Designing a helical minibinder for Fas apoptotic inhibitory molecule 1

The target is Fas apoptotic inhibitory molecule 1 from Oikopleura dioica: MSEIKWVVPMSSGNHVIEFSHGTTTGSRLIKVDGKEVVRQDWMFRLVGEETFTVGPKKVPARLKIEAVGGVTYSYKLYLKEKLLEKYVREAAKNMLIWKVILPSGFKQRIAIEKDTLDIWVGNEKIEAESGFTDNGSEQLFVLEGKQFQILVFTSGKRHEGIIHQLIYDGELCVPQDP

The starting binder has 65 residues: MLKFKFRDPILDALLKKLLDKVAEIDDEEEVEDLINKFMKFLKQYGPDSGNDEEILELVRERRSQ

Structure prediction before any mutation:
């Protein structure tokens, strides 16, 4: 029995993929966030591929099982047909994540997708009031009675690109490292 | 209808937000103000200046839906 676990950071949160492989029976069990998505109790072929989806955006995933010798196997996870490590690197360029402490004391994860401007609060995509400022755009939303503002703007310096900021109760939040 | 994409996909996302917003607004002066702010942003940073007429056509189309 071989067992492996991957953590996939997405805008909707960190998703956990667990795989159990019966290296003699060919059994396959895949769980996403604790829920069974693929179950095969016995497989004639000990190698092959399984497909499933991950997260609320139902990102297509493919798990490839390859033999490397005897009863030893290699397990590769692909997301949108990219090897996991490549997918994660590219996704990190397209999102920013903040963690803030709400008035209740709860540590809230907030993320933005740069190519859609979609805002995720925990595992839920929220609706924000959108508008434009003199030097960019803003999105406003409220959590626990406090106003949050995501700004998208340029400093006028080409090398700085387009800047994304989260303002929480008048204070600039520092993004989490990718 | 004229279609275009900016070089930077963030600008495409901003344009989509503009179009969705102007569809909600009845006041044409408020719509014009939003368009002017968006155009000012593009002028400050984008190599995509000169798309004004295409953007205005998209706004007119979106508001007619």
């Amino acid at each position: 029995m071989s067992e492996i676990k991957w953590v996939v950071p997405m805008s909707s949160g960190n998703h956990v993929i667990e795989f159990s492989h019966g290296t003699t029976t060919g059994s396959r069990l895949i769980k996403v966030d604790g829920k069974e998505v693929v179950r095969q109790d016995w497989m004639f072929r000990l190698v092959g591929e399984e497909t499933f989806t991950v997260g609320p955006k139902k990102v297509p995933a493919r798990l490839k099982i390859e033999a490397v010798g005897g009863v030893t196997y290699s397990y590769k996870l692909y997301l949108k047909e990219k090897l996991l490590e490549k997918y994660v690197r590219e996704a990190a360029k397209n999102m920013l994540i903040w963690k803030v402490i709400l008035p209740s004391g709860f540590k809230q994860r907030i993320a933005i997708e740069k190519d859609t401007l979609d805002i995720w609060v925990g595992n839920e995509k929220i609706e924000a009031e959108s508008g434009f400022t003199d030097n960019g755009s803003e999105q406003l939303f409220v959590l626990e009675g406090k106003q949050f503002q995501i700004l998208v703007f340029t400093s006028g310096k080409r090398h700085e690109g387009i800047i994304h900021q989260l303002i929480y109760d008048g204070e600039l939040c520092v993004p989490q490292d990718p | 209808m004229l279609k275009f994409k900016f070089r930077d996909p963030i600008l495409d996302a901003l344009l989509k937000k503009l179009l969705d917003k102007v569809a909600e607004i009845d006041d044409e002066e408020e719509v014009e103000d939003l368009i002017n702010k968006f155009m000012k942003f593009l002028k400050q940073y984008g190599p995509d200046s000169g798309n004004d007429e295409e953007i205005l056509e998209l706004v007119r189309e979106r508001r007619s839906q």

The target site combines strands and loops, with hydrophobic Leu117, Phe132, Val152, Phe153 and Ile162 among polar residues such as Asp115, Ser130, Asp134 and Thr154. The binder meets it with its first two helices. Every residue numbered above 100 here belongs to the target, and the others to the binder.

All structures and changes in binding are computed by a structure prediction model, not measured. Each design is made from the template, the best design so far, which is initially the starting binder.

What happens with Lys21 to Asn and Phe41 to Gln? The design ranks far lower. In the template, Lys21 on helix 1 forms a salt bridge with Glu129 and a hydrogen bond to the Ser130 backbone, while Phe41 on helix 2 rests against Gly136, Phe153, Thr154 and Ile162. The variant has no reliable placement, but losing either the charge or the ring could be costly.

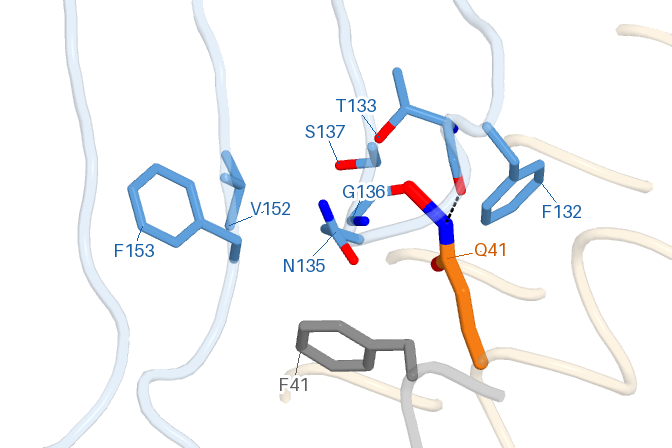
Phe41 to Gln near target Gly136, Val152 and Phe153, with the old side chain gray, the new one orange and target residues blue. In every panel, a dashed line is a polar contact in that particular model; the description keeps to bonds found in a majority of the models.

How do Lys37 to Leu and Tyr45 to Val fare? The pair is computed to be unfavorable. On helix 2, Lys37 lies along Phe132 and Thr133, and Tyr45 reaches Thr154, Gly161 and Ile162. Valine may be too short to cover that patch, though the new contacts are uncertain.

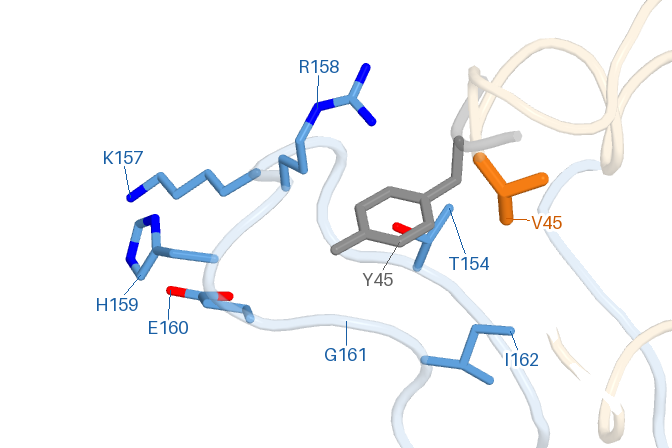
Tyr45 to Val beside target Thr154, Gly161 and Ile162.

What follows from Leu11 to Phe, Lys37 to Gln, Phe41 to Met and Tyr45 to Gln? The modelled interface deteriorates, leaving the binder's position unclear. Leu11, Phe41 and Tyr45 all touch target Ile162 in the template, so reshaping them together plausibly disturbs the packing around it.

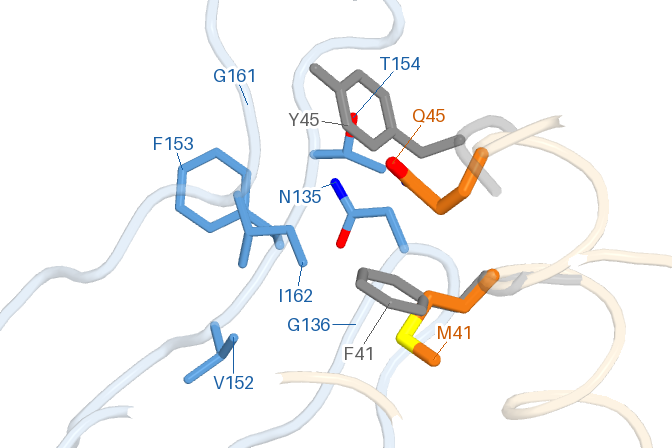
Phe41 to Met and Tyr45 to Gln, laid onto the template's pose near target Phe153, Thr154 and Ile162.

Where does a design with Leu34 to Met and Lys40 to Gly rank? It ranks about level with the template and is not kept. Methionine contacts Phe132 as leucine does, and glycine gives up only a glancing touch on Asp134. Tyr45 also leaves Thr154, with no evident net cost.

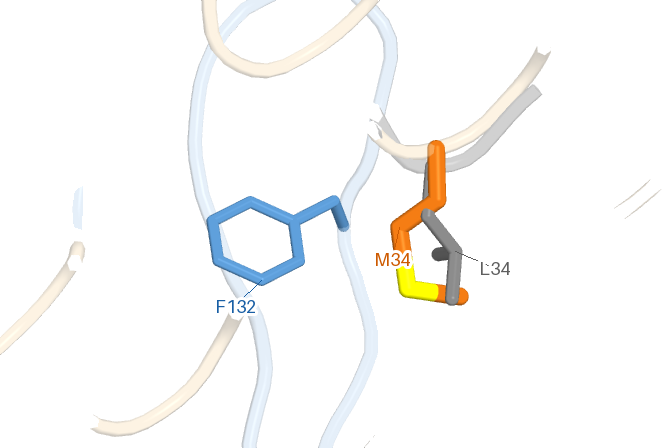
Leu34 to Met next to target Phe132.

What is the effect of Phe38 to Lys with Phe41 to Trp? It is computed to be strongly unfavorable, and no dependable pose emerges. Phe38 sits against target Phe132, where lysine would bring a charge into a hydrophobic contact. Tryptophan may also be too large for the space Phe41 fills.

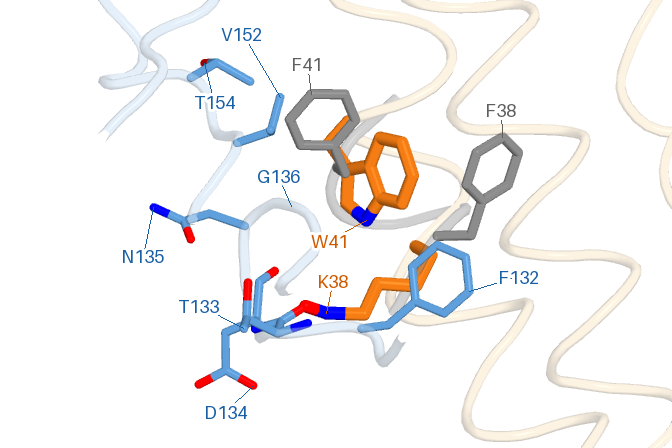
Phe41 to Trp and Phe38 to Lys near target Phe132, Gly136 and Thr154.

How does the binder respond to Leu18 to Lys and Phe38 to Ile? The modelled interface deteriorates sharply. Leu18 and Phe38 approach Phe132 from helices 1 and 2, respectively. The new arrangement is unresolved, but a charged residue and a smaller, branched one probably shelter that ring poorly.

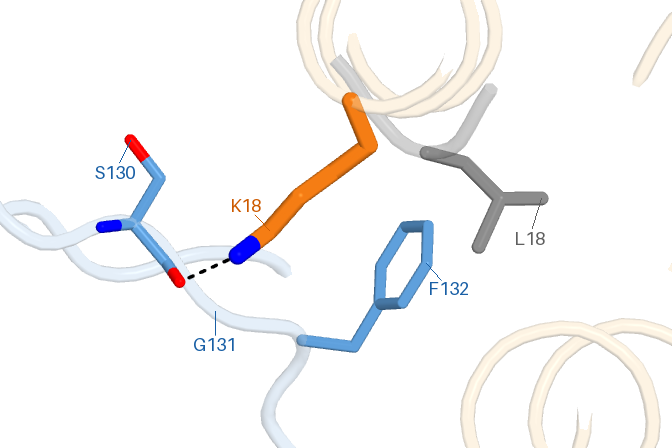
Leu18 to Lys beside target Ser130, Gly131 and Phe132.

What about Ala13 to Gly with Lys40 to Arg? This design ranks lower and cannot be placed with confidence. Ala13 nestles against Asp115, Thr116 and Leu117, whereas Lys40 only grazes Asp134. Glycine removes the methyl group and may loosen helix 1, although arginine could share the blame.

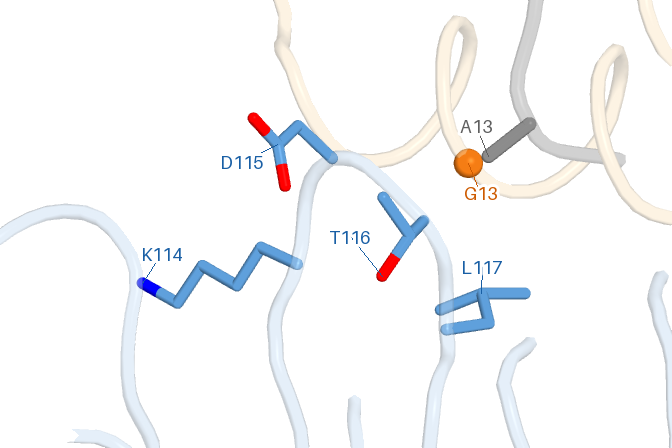
Ala13 to Gly near target Asp115, Thr116 and Leu117.

What comes of Ala13 to Met and Phe41 to Tyr? The design ranks far lower. Both mutations enlarge side chains already in contact with the target, and tyrosine brings a polar hydroxyl to the patch around Gly136 and Ile162. Crowding is a reasonable guess, with no trustworthy pose to confirm it.

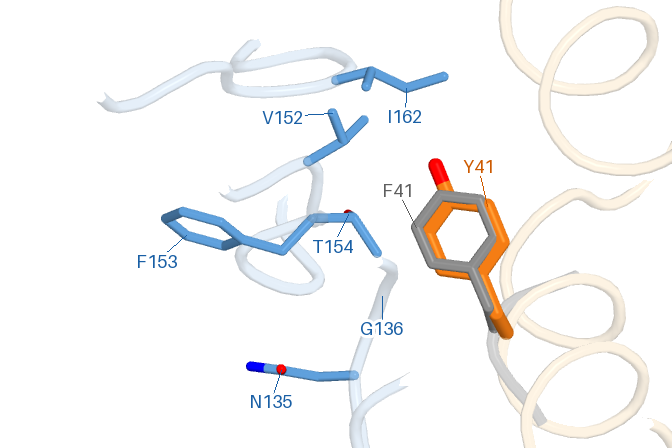
Phe41 to Tyr, overlaid on the template's pose near target Gly136, Phe153 and Ile162.

How do Lys21 to Trp, Phe41 to Leu, Gln44 to Tyr and Tyr45 to Phe perform together? They are computed to be unfavorable, with uncertain new contacts. Gln44 only brushes Asn135 and Thr154, but the other mutations remove the charge paired with Glu129, the ring against Phe153 and the hydroxyl of Tyr45. More hydrophobic surface apparently does not guarantee a better fit.

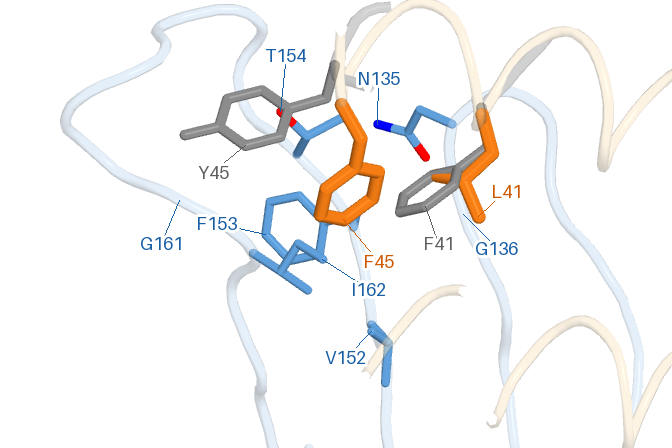
Phe41 to Leu and Tyr45 to Phe, superimposed on the template's pose near target Phe153, Thr154 and Ile162.

What do Ile10 to Leu and Ile55 to Val do? The modelled interface improves, and this design becomes the template. On helix 1, Ile10 touches Lys114 and Ile162; leucine keeps Ile162 and trades Lys114 for Leu117 and Val152, suggesting that its shape better suits this hydrophobic patch. Pro9 now meets Asp115 and Lys17 hydrogen bonds to Ser130 and Gln139, while Tyr45 loses Thr154. Position 55, on helix 3, has no stable target contact but could contribute indirectly.

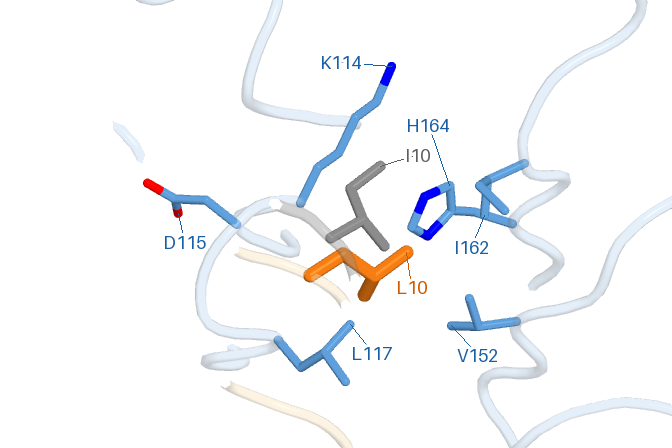
Ile10 to Leu among target Lys114, Leu117, Val152 and Ile162.

What if Leu10 to Ile is paired with Lys17 to Ser? The design ranks lower. Isoleucine exchanges Leu117 and Val152 for Lys114 and His164, and the short serine loses the hydrogen bonds to Ser130 and Gln139. Pro9 also leaves Asp115. Contacts gained by Leu11, Ala13 and Leu14 apparently do not compensate.

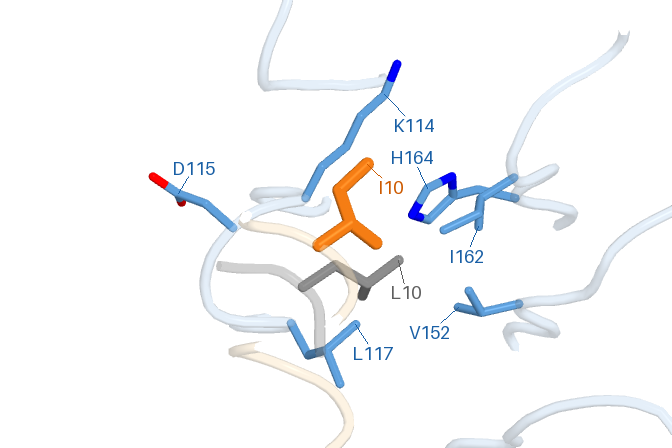
Leu10 to Ile among target Lys114, Leu117, Ile162 and His164.

How does a design with Leu14 to Val and Leu18 to Tyr compare? It ranks far lower, with no well-defined pose. In the template these helix 1 leucines touch Leu117 and Phe132, respectively. Valine has less reach and is less suited to a helix, while tyrosine may crowd Phe132.

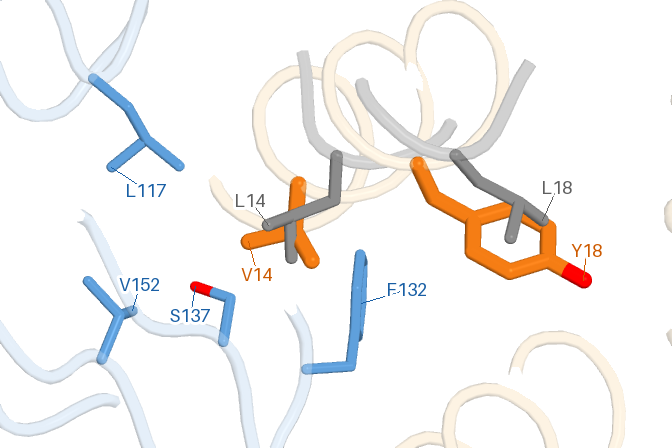
Leu14 to Val and Leu18 to Tyr near target Leu117 and Phe132.

What results from Leu34 to Tyr and Lys37 to Leu? The modelled interface deteriorates. Both new residues keep their predecessors' partners, and Lys40 settles against Asp134. However, Lys21 loses its hydrogen bond to the Ser130 backbone and Phe41 loses Phe153, so changes beside Phe132 may shift the binder elsewhere.

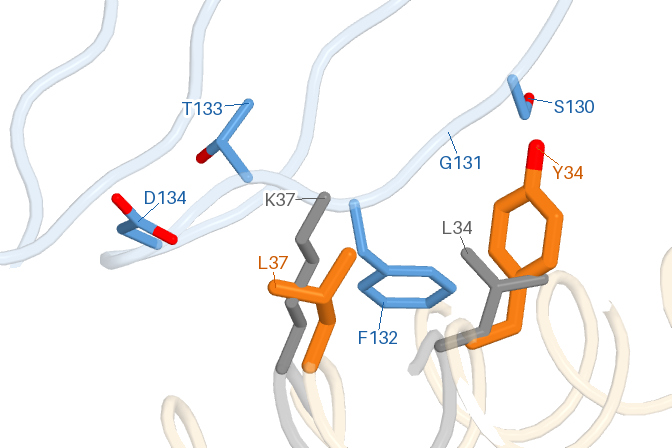
Lys37 to Leu and Leu34 to Tyr beside target Phe132 and Thr133.

How do Leu14 to Met, Leu34 to Ala, Leu42 to Val and Asp52 to Glu fare? The set is computed to be favorable, and all four enter the template. Position 14 switches from Leu117 to Phe132, which Ala34 now only skims, so flexible methionine may take over some of that ring's cover. Positions 42 and 52 have no persistent target contact. Leu10 loses Val152 and Lys17 its hydrogen bond to Ser130, so the contacts explain the gain only in part.

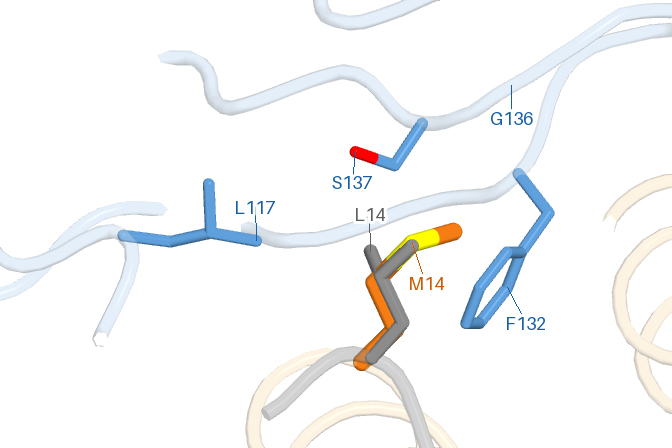
Leu14 to Met near target Leu117 and Phe132.

What happens with Asp12 to Gln and Gln44 to Asp? The design ranks higher and becomes the template. Gln44, by now resting on Gly156, gives way to an aspartate that just grazes Thr154, and position 12 holds no lasting target contact in either form. These contacts do not account for the improvement.

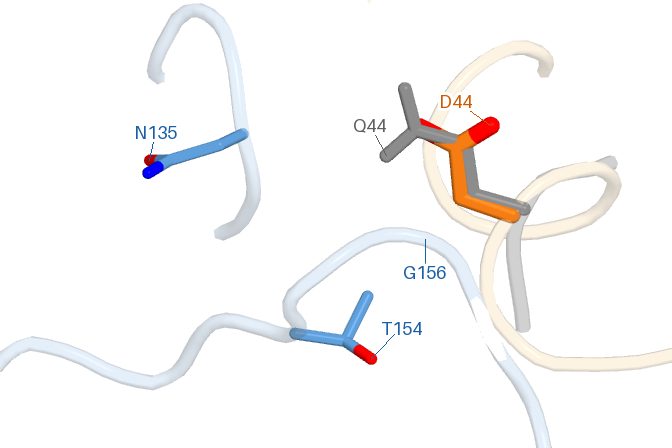
Gln44 to Asp near target Asn135, Thr154 and Gly156.

What is the effect of Met39 to Leu and Gly46 to Ala? The modelled interface improves, and both mutations are carried forward. Neither position engages the target consistently, before or after. An indirect effect is possible, such as alanine stiffening the loop after helix 2 or leucine adjusting that helix's packing.

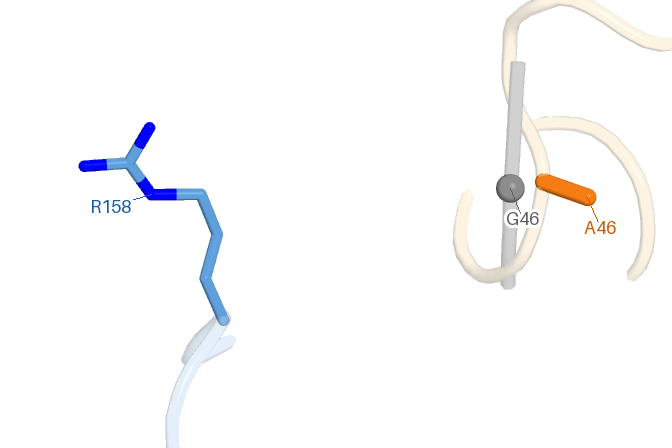
Gly46 to Ala, shown with target Arg158.

Where do Ala13 to Pro, Leu18 to Val, Lys40 to Arg and Phe41 to Leu leave the design? It ranks far lower, and its placement is unreliable. Proline may distort helix 1 beside Thr116 and Leu117, and the smaller residues at 18 and 41 offer less surface to Phe132 and Ile162. Arginine might also disturb the hydrogen bond that Lys40 now makes to the Asp134 backbone.

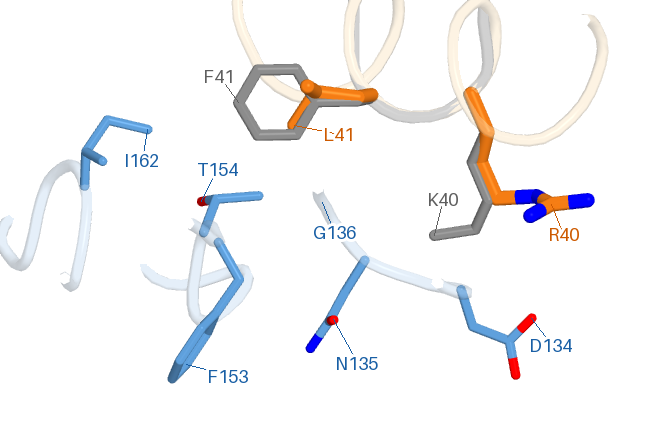
Phe41 to Leu and Lys40 to Arg, laid onto the template's pose near target Asp134, Phe153 and Ile162.

What comes of Leu10 to Tyr, Lys37 to Ile, Lys40 to Arg and Tyr45 to Asp? The combination is computed to be strongly unfavorable. Leu10 and Tyr45 both contact Ile162, where added bulk and a negative charge may fit badly. The lysines that meet Phe132, Thr133 and Asp134 change too, and with no clear pose the causes cannot be separated.

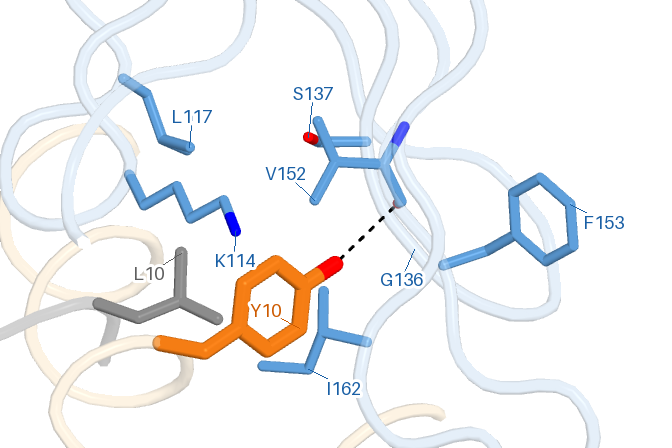
Leu10 to Tyr near target Leu117, Val152 and Ile162.

The best design is the template completed by Met39 to Leu and Gly46 to Ala. It also carries Leu10, Gln12, Met14, Ala34, Val42, Asp44, Glu52 and Val55, ranks far higher than the start, and has a confidently predicted interface.

Its sequence is: MLKFKFRDPLLQAMLKKLLDKVAEIDDEEEVEDAINKFLKFVKDYAPDSGNEEEVLELVRERRSQ

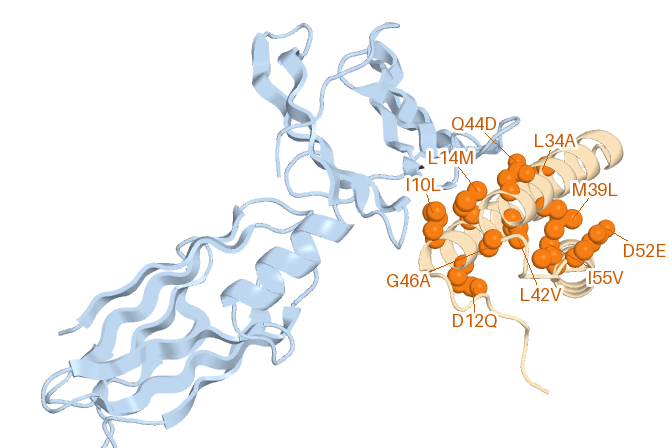
The final complex, with the target pale blue, the binder pale orange and side chains that differ from the start as orange spheres.

For this target, the predictions favor closely fitted hydrophobic side chains on two patches. Around target Phe132, they favor aliphatic Met14 and Leu18, aromatic Phe38 and the long chain of Lys37. Around target Leu117 and Ile162, they favor leucine at 10, a small alanine at 13 and the rings of Phe41 and Tyr45. Lys17, Lys21 and Lys40 supply long hydrogen bond donors for Gln139 and the backbones of Ser130 and Asp134.

The predictions argue against adding charge to those patches, placing glycine or proline at 13, or resizing the central side chains. Every design that replaces Leu18, Phe38, Phe41 or Tyr45 ranks lower, although each carries other mutations as well. The favored designs keep those four, make conservative changes at 10 and 14, and vary positions at the edge of the interface or away from it.